# Mutations at a nanobody's interface with an inhibitor I9 domain

The target was an inhibitor I9 domain-containing protein from Dacrymycetaceae.

Target sequence: MSSQKFLVLVDKSATQAQMDQTASDIESKGGKIVDTWTSALKGFSVEISPEDLKGLQSLQGSNNFISTIEPDGEVRIN

Starting nanobody, numbered sequentially along the chain: QVQLVESGGGLVQAGGSLRLSCAVSGRIRISAVIGWFRQAPGKEREFVATIARIIDFTLYADSVKGRFTISRDTAKNMVFLQMNSLKIEDTALYYCAVGNNPDFDKLMEAEMYDYWGQGTQVTVSS

All structures and outcomes described here were predicted by computation, not measured.

## F104→I

F104→I was predicted to be a large loss for binding. In the starting design, F104 in the binder's CDR3 lay against W37 and L41 of the target. With isoleucine, the complex could not be placed reliably, suggesting that this hydrophobic patch needed a broad aromatic ring. The starting design remained the current lead.

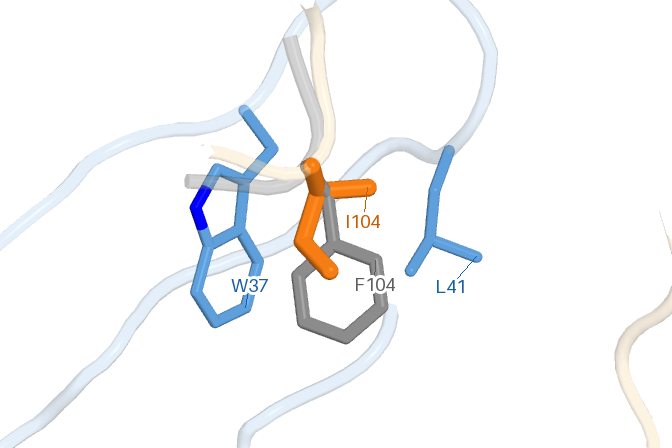
F104→I beside target W37 and L41, with the old side chain gray, the new one orange and target residues blue. Throughout, dashed lines are the polar contacts of just the one model drawn; the text counts only contacts that most of the models share.

## I28→L

Taken alone, the I28→L variant was expected to bind about as tightly as the current lead, and it was not retained. Both isomers at this CDR1 position formed a main-chain hydrogen bond with target V75 and rested against target I77. Neither interaction appeared sensitive to where the side chain branched.

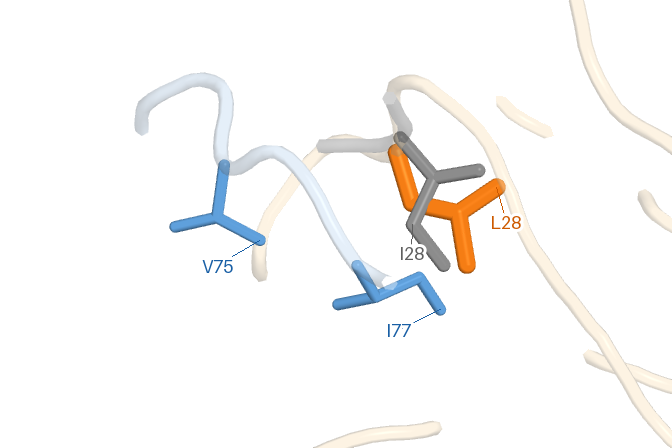
I28→L with target V75 and I77.

## I54→T/K106→R

Next to the current lead, the I54→T/K106→R variant was predicted to bind better, and both mutations were carried forward. Neither position 54 in CDR2 nor position 106 in CDR3 touched the target consistently, before or after. Contacts therefore did not explain the gain, and neither mutation could be credited individually.

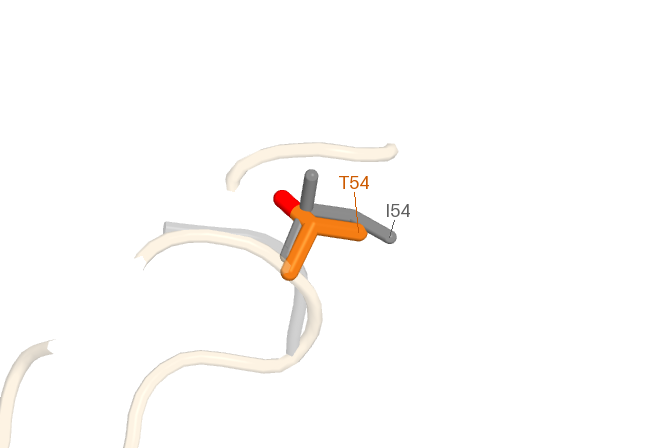
I54→T, with no target residue near enough to be drawn.

## G26→A/R53→Q

G26→A/R53→Q was a large computed loss for binding and was discarded. In CDR1, alanine preserved the glycine's main-chain hydrogen bond with target I77. In CDR2, R53 had only grazed target V75 and I77, whereas glutamine packed against I77. These contacts offered no clear cause, and the two effects could not be separated.

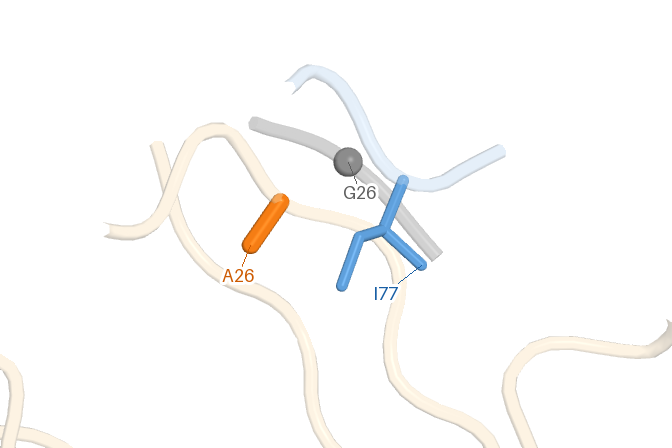
G26→A beside target I77.

## F104→M

The F104→M variant was expected to bind far less tightly than the current lead and was rejected. Methionine still reached target W37 and L41, and binder R29 gained contact with target G73. Together with the isoleucine result, this implied that hydrophobicity was insufficient at position 104, where phenylalanine's flat, rigid ring probably fitted better.

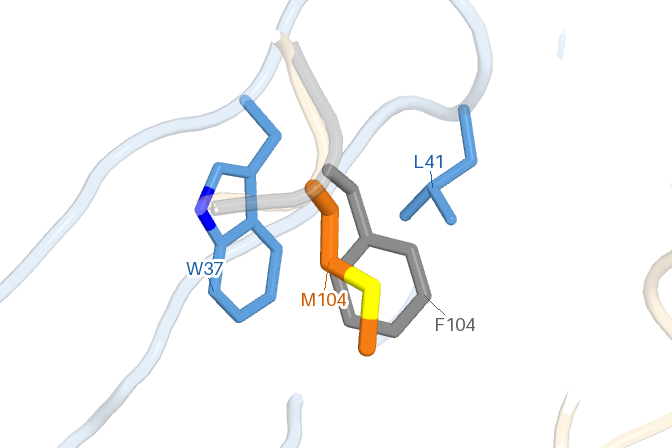
F104→M with target W37 and L41.

## I30→S

Compared with the current lead, the I30→S variant bound better in the prediction and took its place. I30 in CDR1 had packed against target D72, G73 and V75. Serine gave up that packing but kept the main-chain hydrogen bond with G73, and added hydrogen bonds to the backbone of target P71 and G73. Neighbouring binder R29 gained packing with D72 and G73 and a hydrogen bond to the D72 backbone. The target's exposed backbone here apparently suited a small polar partner.

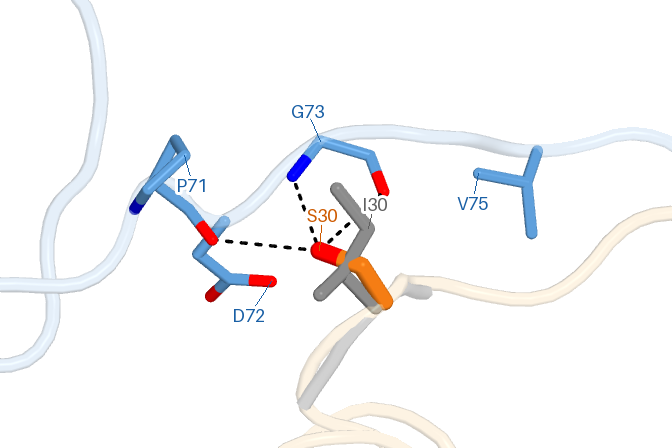
I30→S with target P71, D72, G73 and V75.

## S31→N/F57→Q

S31→N/F57→Q was modelled as a large loss for binding and was set aside. In CDR1, asparagine kept serine's contacts with target L7 and D72, including a side-chain hydrogen bond to D72, but traded the bond from its own backbone to D72 for one to the backbone of target P71. In CDR2, glutamine still touched target A40 and L41 and added a hydrogen bond to the A40 backbone. Either the altered bonding at 31 or the missing aromatic ring at 57 could have been responsible.

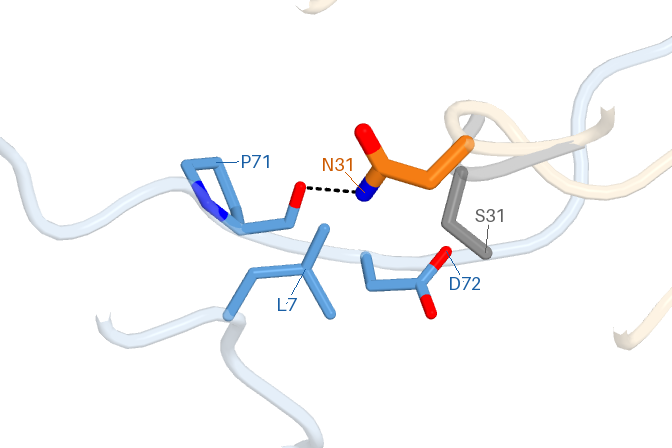
S31→N with target L7, P71 and D72.

## R29→I

On its own, R29→I was expected to make binding weaker than in the current lead, so arginine stayed. R29 in CDR1 had formed a salt bridge with target D72, hydrogen-bonded to its backbone and packed against D72 and G73. Isoleucine retained only the G73 contact, and binder S31 also lost its packing with D72. A nonpolar side chain seemed a poor partner for this acidic loop.

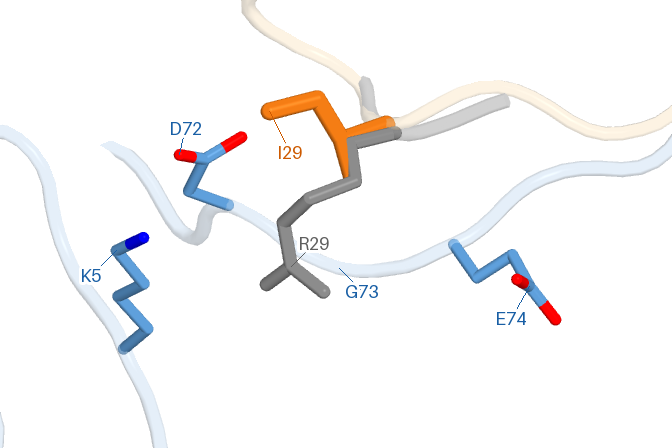
R29→I with target K5, D72, G73 and E74.

## I55→P

Next to the current lead, the I55→P variant was predicted to bind worse and was dropped. I55 in CDR2 had covered target L7 and L9, whereas proline reached only L9. Binder T54 gained contact with target E70, while binder R29 lost its contact with G73. Proline probably covered the leucines less fully and may also have reshaped the loop.

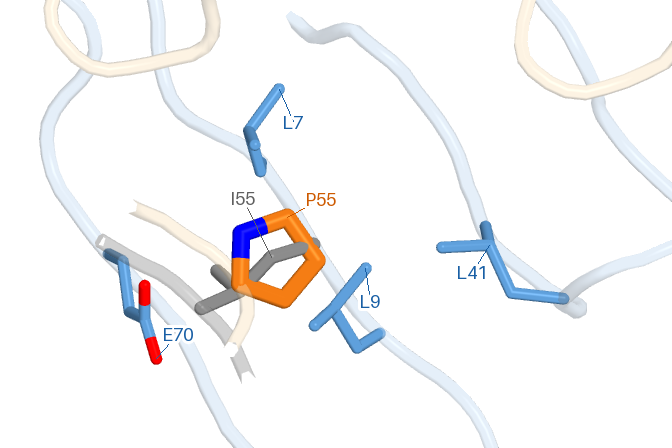
I55→P with target L7, L9, L41 and E70.

## R53→M

R53→M was computed to be roughly binding-neutral and was not adopted. The CDR2 arginine had only brushed target V75 and I77, and methionine only brushed I77. The positive charge thus appeared dispensable at this peripheral position.

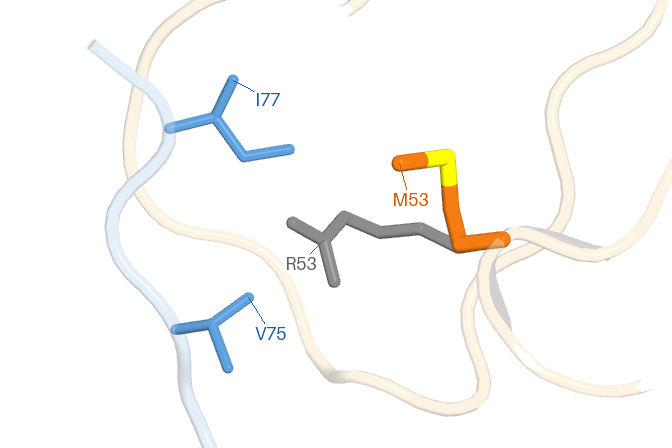
R53→M with target V75 and I77.

## G26→I

Taken alone, G26→I was expected to weaken binding greatly relative to the current lead, and glycine was kept. The main-chain hydrogen bond with target I77 gave way to a marginal contact. Binder R27 lost its packing with target R76, although binder R53 gained some with target V75. Glycine may have allowed a backbone shape or close approach that side chains hindered. This would also fit the G26→A/R53→Q result, though alanine was never tested alone.

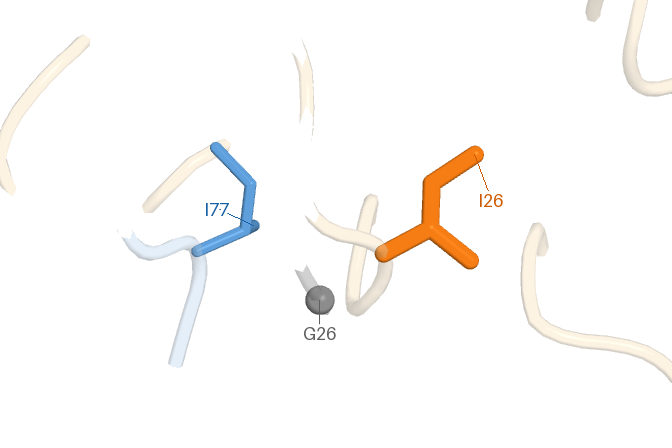
G26→I beside target I77.

## R29→L

Against the current lead, the R29→L variant bound worse in the model and was rejected. Leucine touched target G73 and E74 but lost arginine's interactions with D72. Binder S30 gained hydrogen bonds to D72, while binder I55 lost contact with target L7. Both nonpolar replacements had now removed the salt bridge and fared worse, supporting a role for arginine's charge and hydrogen bonding.

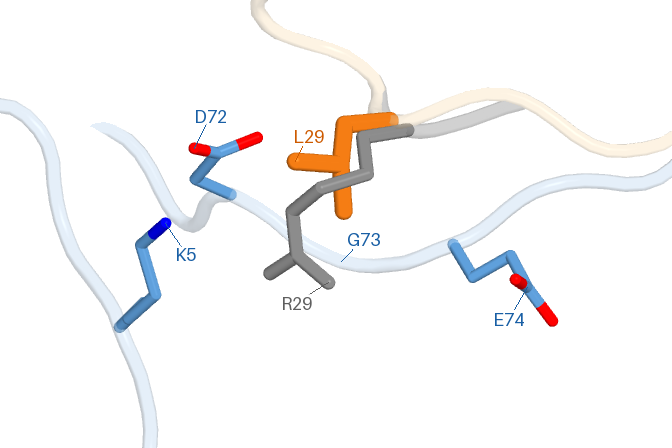
R29→L with target K5, D72, G73 and E74.

## N101→D

N101→D was predicted to be about neutral for binding and was not kept. The CDR3 asparagine had scarcely reached target K5. Aspartate formed a salt bridge with that lysine but also lay near the negatively charged target D72, so attraction and repulsion may have cancelled.

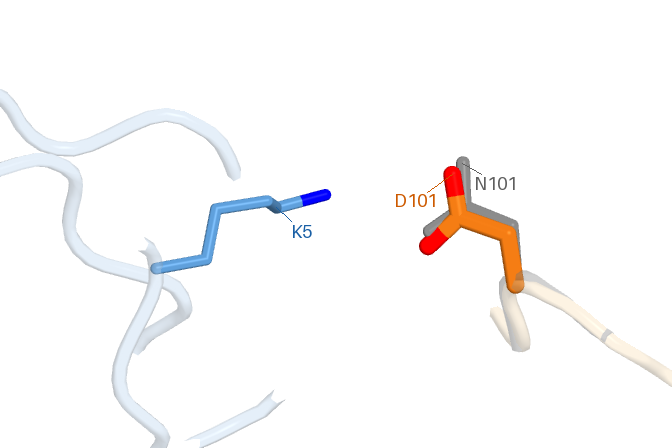
N101→D beside target K5.

## D103→V

By itself, D103→V was expected to give weaker binding than the current lead and was discarded. The CDR3 aspartate had only skimmed target W37, and valine only skimmed D35 and W37. Such faint contacts did not account for the loss.

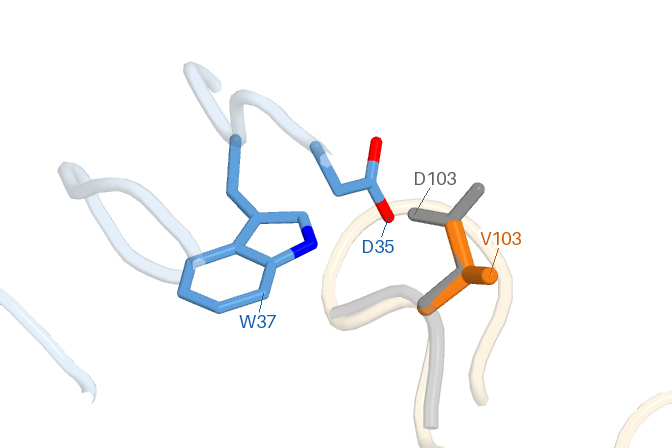
D103→V with target D35 and W37.

## R27→Y/D105→L

Next to the current lead, the R27→Y/D105→L variant was predicted to bind far worse and was abandoned. R27 in CDR1 had lain against target E74 and the like-charged R76. D105 in CDR3 had packed against target W37 and S39 and hydrogen-bonded to the backbone of T38 and S39. The variant yielded no dependable binding arrangement. Leucine's side chain could not have made those hydrogen bonds, but the tyrosine may also have contributed.

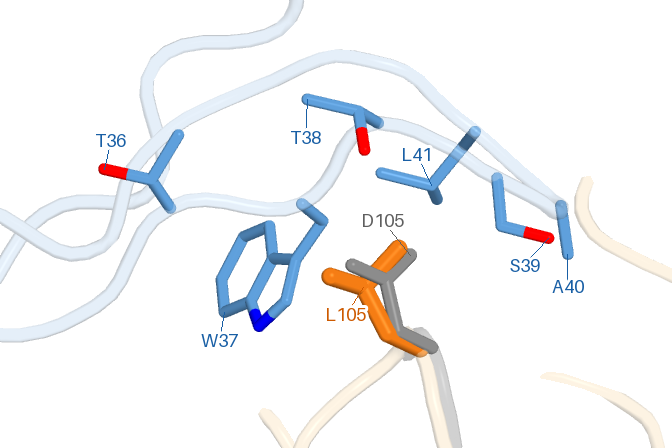
D105→L, with the variant overlaid on the earlier design's pose, beside target T36, W37, T38, S39, A40 and L41.

## S30→D

S30→D was approximately binding-neutral in the prediction, and serine was retained. Aspartate kept the hydrogen bonds with target G73 and packed against D72 and G73, but lacked the bond to P71. Binder R27 lost packing with target R76, and binder R29 with D72 and G73. The position seemed to accept either small polar residue, even an acidic one beside D72.

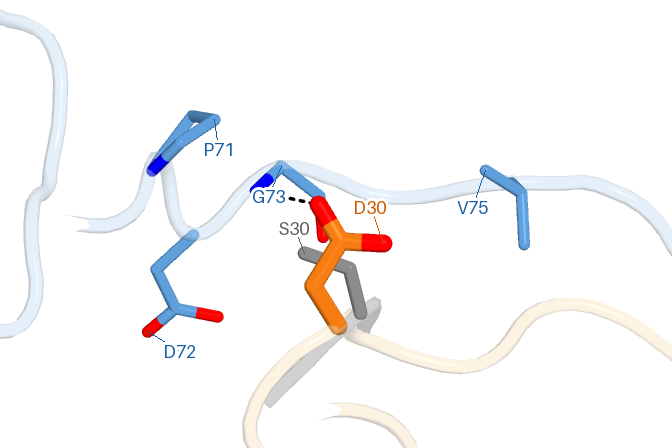
S30→D with target P71, D72, G73 and V75.

## G99→Q

Taken alone, the G99→Q variant was expected to bind more tightly than the current lead, which it replaced. Neither residue at this CDR3 position made persistent contact with the target. Glutamine might have steadied the loop, but the contacts gave no explanation.

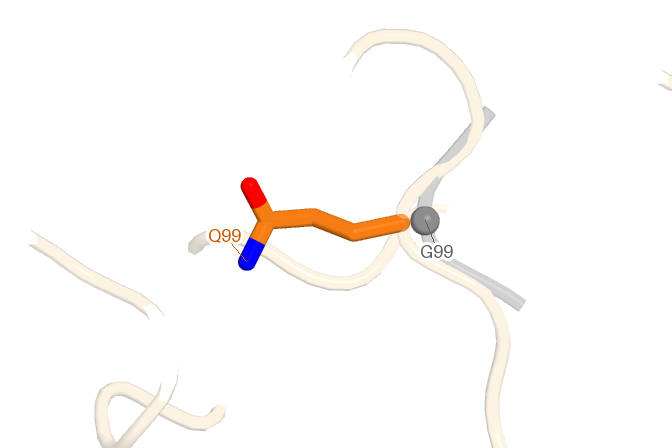
G99→Q, with no target residue close enough to be shown.

## The final design and the target's preferences

The best design carried I30→S, I54→T, G99→Q and K106→R. It was predicted to bind far better than the starting nanobody, with a confidently modelled interface.

Final sequence: QVQLVESGGGLVQAGGSLRLSCAVSGRIRSSAVIGWFRQAPGKEREFVATIARTIDFTLYADSVKGRFTISRDTAKNMVFLQMNSLKIEDTALYYCAVQNNPDFDRLMEAEMYDYWGQGTQVTVSS

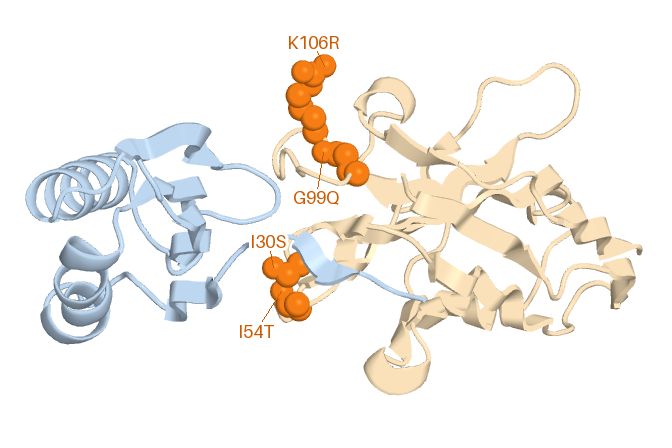
The final complex, with the target pale blue, the binder pale orange and side chains that differ from the start as orange spheres.

The predictions favored a CDR1 that ran along target P71 to I77, making main-chain hydrogen bonds from binder positions 26, 28 and 30. They favored glycine at 26, isoleucine or leucine at 28, arginine at 29 to pair with target D72, and a small polar residue at 30. Binder R27 formed a salt bridge with target E74, and binder S31 hydrogen-bonded to D72, though neither was varied alone.

On the target's hydrophobic surface, the predictions favored isoleucine at binder position 55 against L7 and L9, and phenylalanine at 104 against W37 and L41. Binder F57 covered target A40 and L41, and binder D105 bonded to the backbone of target T38 and S39. Each was changed only within a strongly disfavored pair, so keeping both was the cautious reading.

The changes to avoid, as predicted, were bulk at binder position 26, aliphatic residues at 29, proline at 55, valine at 103 and loss of the ring at 104. Methionine at 53 and an added salt bridge from 101 brought no computed benefit, whereas three of the four retained mutations had no consistent target contact, making such positions worth exploring too.